Side-chain preferences of a minibinder for a DapH/DapD/GlmU-related protein

The target is a DapH/DapD/GlmU-related protein from the Terrabacteria group, or possibly one domain of it, and the binder is an 89-residue miniprotein. All structures and binding effects described here come from computation, not from experiment.

Target sequence: MLDGAAITIGDDVLIGPKVGIYTPNHAFDLGERIAGACDAHPVTIGDGVWIAGGVTILPGVSIGAGSIIGAGSVVTRDVPAGVIAAGNPARVLRAITEADRTGYVAQH

Starting binder sequence: SLEELASTTLNVDGVEYEVTVLRENDKLLLIIKNKETGDSMIGSRSLRFATPSGRARQLFSRLARAVESGDDDEARELLEEFARVLARQ

Here is the predicted structure of the unmutated complex.
Amino acid sequence: MLDGAAITIGDDVLIGPKVGIYTPNHAFDLGERIAGACDAHPVTIGDGVWIAGGVTILPGVSIGAGSIIGAGSVVTRDVPAGVIAAGNPARVLRAITEADRTGYVAQH
Amino acid sequence: SLEELASTTLNVDGVEYEVTVLRENDKLLLIIKNKETGDSMIGSRSLRFATPSGRARQLFSRLARAVESGDDDEARELLEEFARVLARQ
């Protein structure tokens, strides 16, 4: 039931526990929202994105392909592709390198 | 549209998880809901490409296969490890 869902998830995405994605229409259980109807302020998660635990994503945010969102972050604006972003509000920390693919977010 | 391929309930350390494998076109989704807290963990995978590299994504693929085949013992072990890997972020 992803047809018309308010949240679009690409290929090879990982989303950790306690991630909240907010839309203007109602409070959100992530599993139910993936199956839900279209929303005017969709959240888009690109291919290969890794969202660490405890992240909050505000309505209308797009997370570019390959990016990593650090644990506990609050994502208030779009995140470009290929970066590590973290914080509240989340900011781009740097571009991802080959060395960063596993575990980087837990160290920074 | 989404098609549910398999679903099972697994108990890990006294906590029940509802694990659902779904398909949309050439994409698999794995939704792992902690029934005590309502929190979910989610992974997706392309069905057109080989299993991706990386521990977490490899565990995702193995967990999805175990759930689809009804191997609840293997699924439980994989879920425990998968959850630990995701929580370390």

The site centers on target residues I9 to K18, a run of short strands and loops that includes the acidic D11 and D12 and the hydrophobic L14, with L30, I34 and W50 nearby. The binder's fourth strand lies along this run, while its two helices face L14 and W50. Each design is made from, and compared with, the parent sequence, meaning the best design so far.

(1) With S44->M, predicted affinity decreases sharply. Binder S44, in the fourth strand, hydrogen-bonds to the backbone of target G10, D12 and V13, and also pairs with the last two through its own backbone. The methionine design has no reliable binding mode, probably because a long side chain without a hydroxyl cannot fit this close polar arrangement.

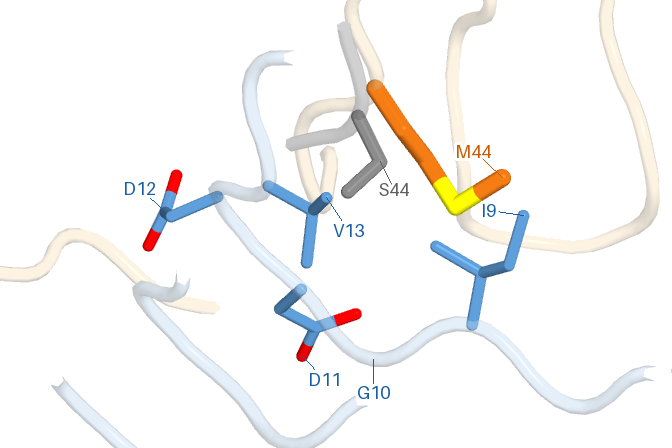
Binder S44->M beside target I9 to V13, with the old side chain in gray, the new one in orange and target residues in blue. Only one of the repeated predictions is pictured each time, with dashes for its possible hydrogen bonds; the description keeps to bonds found in a majority of the models.

(2) K27->D/G38->P is computed to be strongly unfavorable. Binder K27, in the third strand, hydrogen-bonds to the backbone of target I9 and rests against G10, whereas G38 has no lasting contact. The pair leaves the placement of the binder uncertain. Aspartate cannot donate lysine's hydrogen bond, and proline may distort the fourth strand, so either could be responsible.

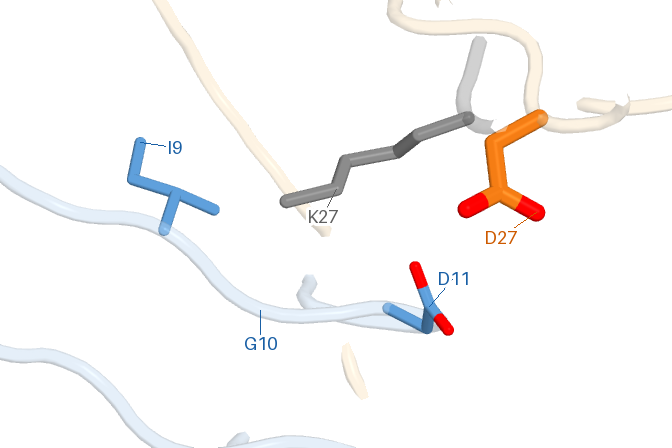
K27->D near target I9, G10 and D11, with the variant laid onto the parent's pose.

(3) K27->H/L86->F comes out behind in the prediction. In the parent sequence, L86 of the second helix sits against target L14, G16 and W50, but the new design cannot be positioned with confidence. Histidine may be too short to reach the I9 backbone, or phenylalanine too bulky for the hydrophobic patch.

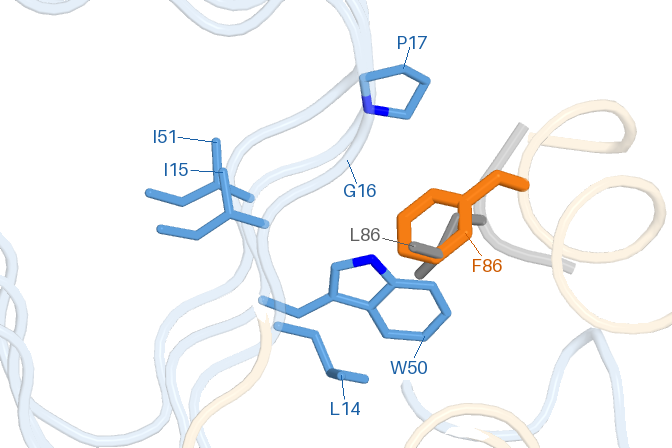
L86->F among target L14, I15, G16, P17 and W50.

(4) For S46->N/L86->M, predicted affinity increases substantially. Binder S46, in the fourth strand, simply rests on target D11, while asparagine keeps that contact and adds a hydrogen bond. M86 retains L14 and W50 but gives up G16, and binder P52 now meets target D12. Both the amide's bond and methionine's flexible fit could contribute, though neither is tested alone. This design becomes the parent sequence.

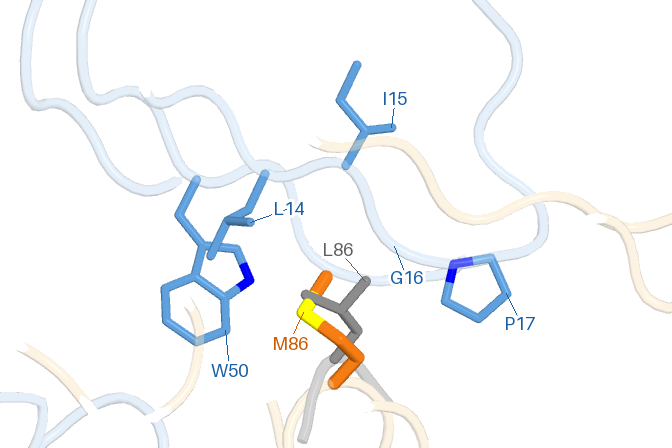
L86->M with target L14, I15, G16, P17 and W50.

(5) R55->S/R88->H ranks lower. Neither arginine, one in each binder helix, holds a persistent target contact, and afterward S55 only grazes target Y104 while H88 remains unengaged. The contacts do not explain the decline, although losing positive charge near an acidic site might.

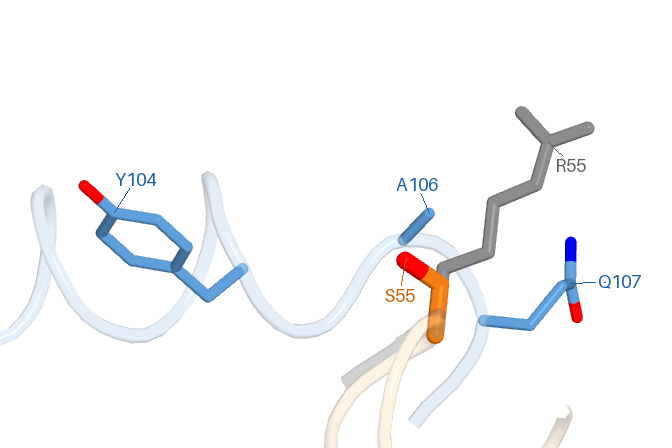
R55->S near target Y104, A106 and Q107.

(6) L2->M is computed to be favorable and is carried forward. This loop position touches the target's own L2 in the starting design, but has no stable contact in the current parent sequence or as methionine. The interface thus offers no explanation for the gain.

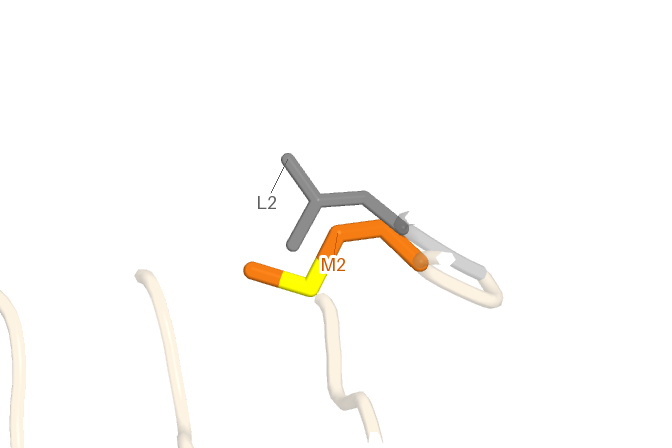
L2->M, with no target residue close enough to be drawn.

(7) A56->E falls far behind in the prediction. Binder A56, in the first helix, lies against the ring of target W50, and with glutamate no dependable complex emerges. A larger, charged group is probably hard to accommodate on this nonpolar surface.

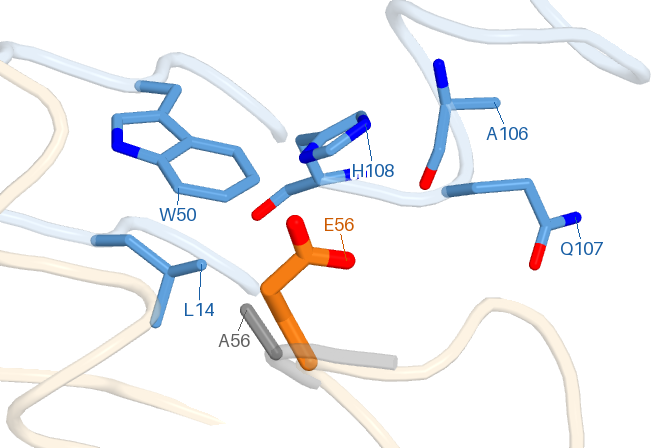
A56->E near target L14, W50 and H108, with the variant laid onto the parent's pose.

(8) D39->Y/S44->L ranks much lower. Binder D39, in the fourth strand, lies against the oppositely charged target K18, and S44 makes the backbone hydrogen bonds already described. The model no longer settles on a binding mode. Leucine at 44 could be enough to cause this, as methionine is, so the effect of Y39 remains unknown.

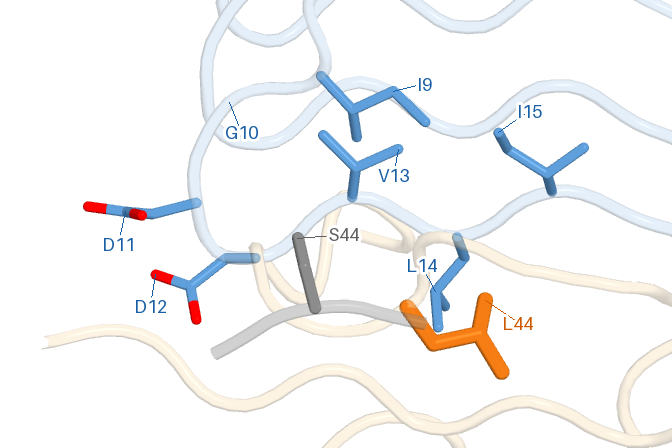
S44->L beside target I9 to I15, with the variant laid onto the parent's pose.

(9) Predicted affinity decreases steeply with G43->E/V85->P. Binder G43 lightly brushes target V13 and L14, and V85 does the same to W50, but the substituted binder has no trustworthy placement. Glutamate may crowd the paired strands, and proline may break the second helix.

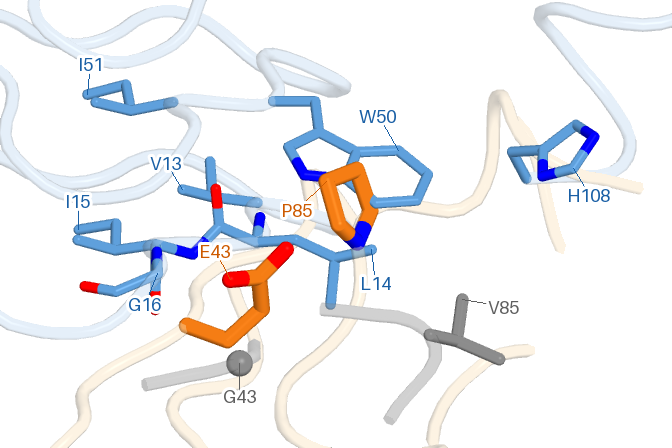
G43->E/V85->P near target V13, L14, I15 and W50, with the variant laid onto the parent's pose.

(10) S44->Y is computed to be highly unfavorable. The serine's bonds to target G10, D12 and V13 again give way to an uncertain pose. Tyrosine has a hydroxyl, but holds it at the far end of a large ring. Taken with methionine and leucine, this suggests that position 44 has room only for a small side chain.

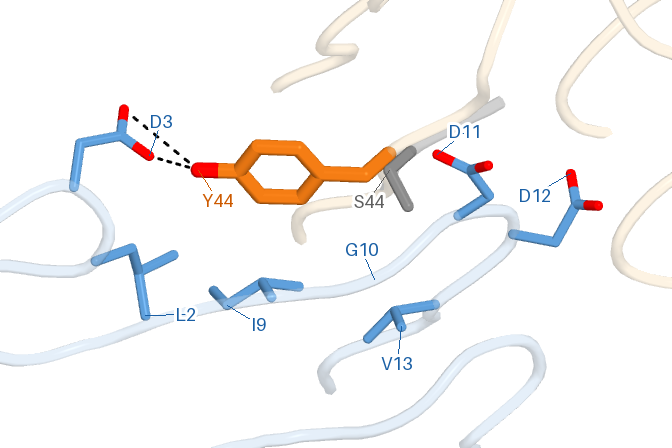
S44->Y with target L2, D3 and I9 to V13.

(11) A56->R comes out behind in the prediction. Arginine keeps alanine's contact with target W50 and also reaches L14, as binder F60 now does. However, binder M86 loses W50 and Q89 loses target A52, so the long side chain appears to displace the second helix. Large residues of both charges fare worse than alanine here, which points to limited space.

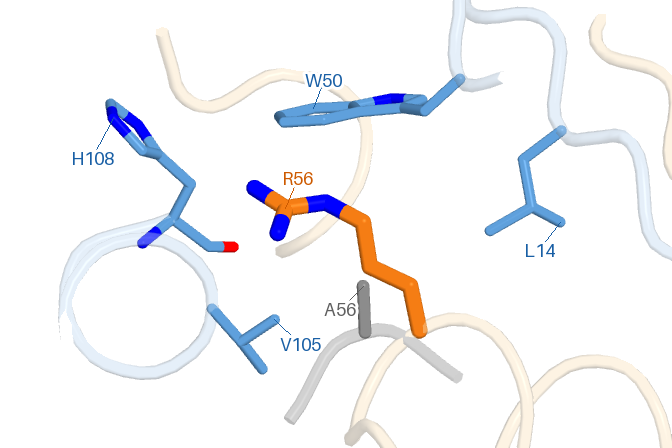
A56->R with target L14, W50, V105 and H108.

(12) With G54->L/F82->Y, predicted affinity decreases greatly. Binder G54 lies in a loop without regular target contact, while F82 of the second helix presses on target L14. No convincing pose is found for the pair. The loop may need glycine's flexibility, or the added hydroxyl may suit the hydrophobic patch poorly.

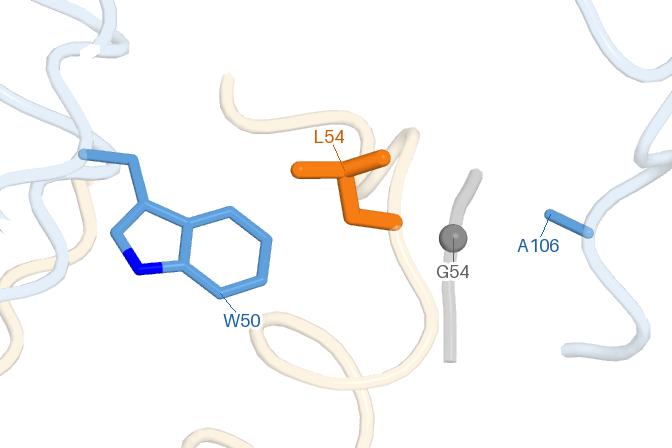
G54->L near target W50 and A106.

(13) S40->Q/R55->N ranks far lower. Binder S40, in the fourth strand, skims target I15 to K18, R55 has no sustained contact, and the new complex is poorly defined. Glutamine may be too large so close to the target. Yet this is also another decline that accompanies the loss of R55, so the cause stays open.

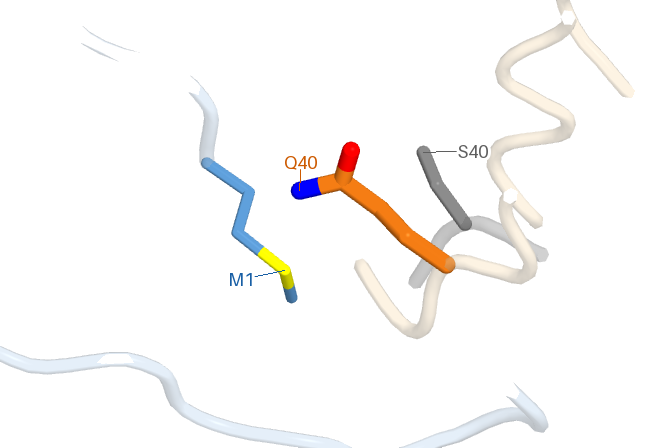
S40->Q with target M1.

(14) For K33->R/F49->R, predicted affinity increases, and the design becomes the parent sequence. Binder K33, in the third strand, no longer has its starting salt bridge to target D29, and R33 makes no steady contact either. In the loop, F49 is unengaged, whereas R49 just reaches target D11 and D47. Attraction to these aspartates is a plausible benefit, but the contact is faint and the substitutions are not separated.

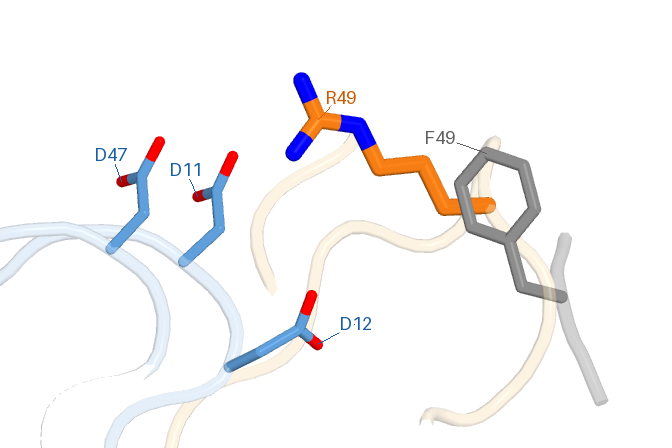
F49->R near target D11, D12 and D47.

(15) E24->Q/K35->L comes out far behind in the prediction. Position 24, in the binder's second strand, and position 35, in a loop, make no consistent target contact before or after. The interface does not account for this result; an effect on the binder's own fold is possible.

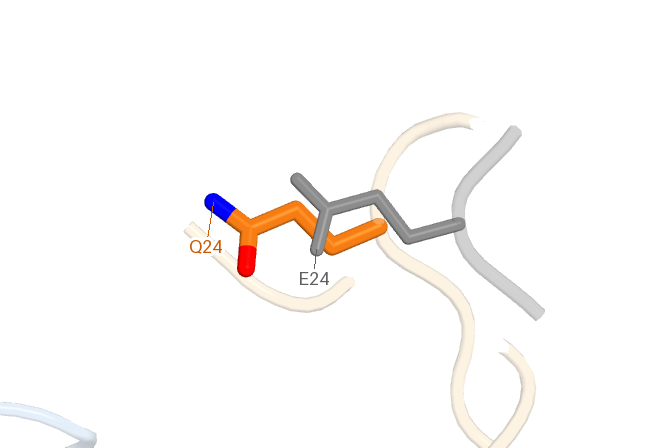
E24->Q, with no target residue near enough to be shown.

(16) T9->I/S53->P leaves predicted affinity essentially unchanged, and the parent sequence is retained. Binder position 9, in the first strand, is out of contact with either residue. Loop residue S53 has only a glancing contact with target R101, which proline lacks, so little appears to be at stake.

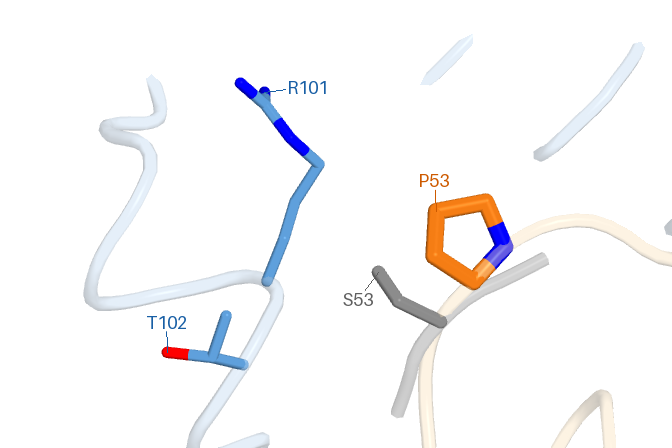
S53->P near target R101 and T102.

(17) S40->V is computed to be unfavorable. Valine keeps serine's light contacts with target G16, P17 and K18 but not the one with D29, and the salt bridge from binder R45 to target D12 disappears. A branched side chain may shift the strand slightly, which would fit the idea that glutamine is also too large here.

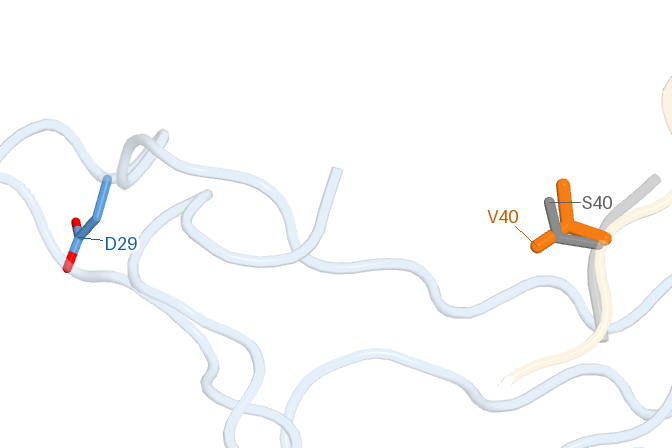
S40->V near target D29.

(18) S40->V/S53->P also ranks lower. V40 again misses target D29, and P53 brushes V105 instead of R101. Binder I42 gains contact with target I9 and A56 forms a backbone hydrogen bond with target H108, while K27 loses its bond to the G10 backbone. Since V40 alone ranks lower, it is the likelier cause, and the added contacts do not compensate.

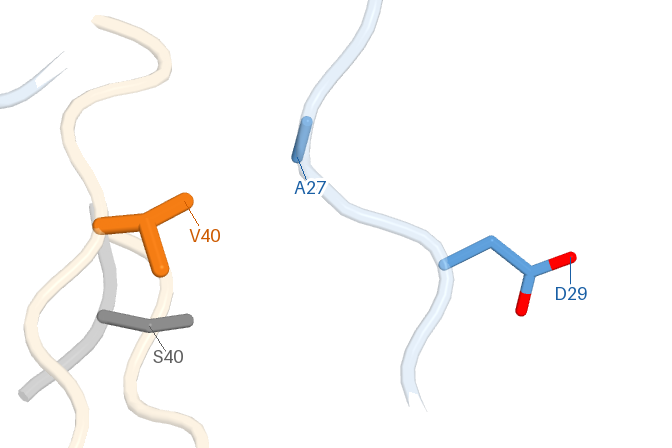
S40->V with target A27 and D29.

(19) V85->I ranks about level with the parent sequence, which is kept. Isoleucine turns valine's marginal contact with target W50 into real packing, but the closer fit brings no predicted advantage.

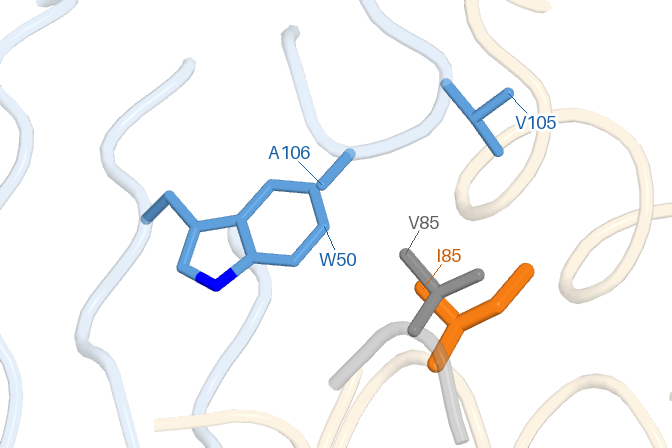
V85->I with target W50, V105 and A106.

The best design overall is design 14, which carries L2->M/K33->R/S46->N/F49->R/L86->M. It ranks far higher than the starting binder, and its interface is predicted with confidence.

Final binder sequence: SMEELASTTLNVDGVEYEVTVLRENDKLLLIIRNKETGDSMIGSRNLRRATPSGRARQLFSRLARAVESGDDDEARELLEEFARVMARQ

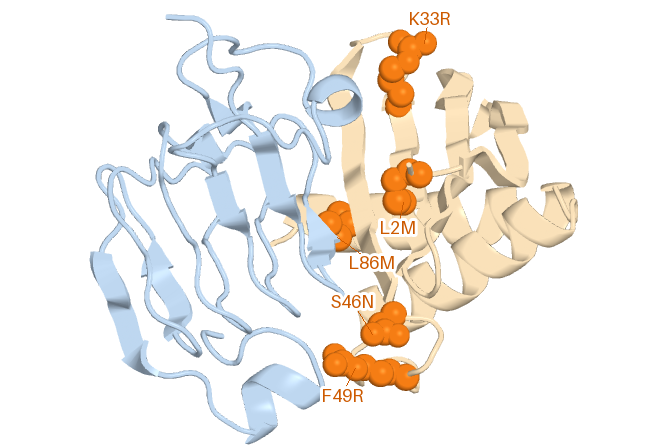
The whole final complex, with the target in pale blue, the binder in pale orange and side chains that differ from the start as orange spheres.

The predictions favor a binder whose fourth strand pairs closely with the target, through backbone hydrogen bonds from I42 to target I15 and from S44 to target D12 and V13. Serine is preferred at 44 and 40, and the hydrophobic M41 and I42 cover target G16, P17, L30 and I34. Around this strand, the best design matches polar groups to the target: K27 and R57 bond to its backbone, N46 to D11, R45 to D12 and D39 to K18, with R49 near D11 and D47. The weight of each of these is not individually established.

Target L14 and W50 are best served in the predictions by nonpolar packing from a small A56 together with F60, F82 and M86, while either valine or isoleucine suits position 85. The clearest things to avoid are bulky side chains at 44, large charged ones at 56 and valine at 40. Prolines in the fourth strand or second helix, and replacements of K27 or R55, also merit caution, although they appear only in paired substitutions.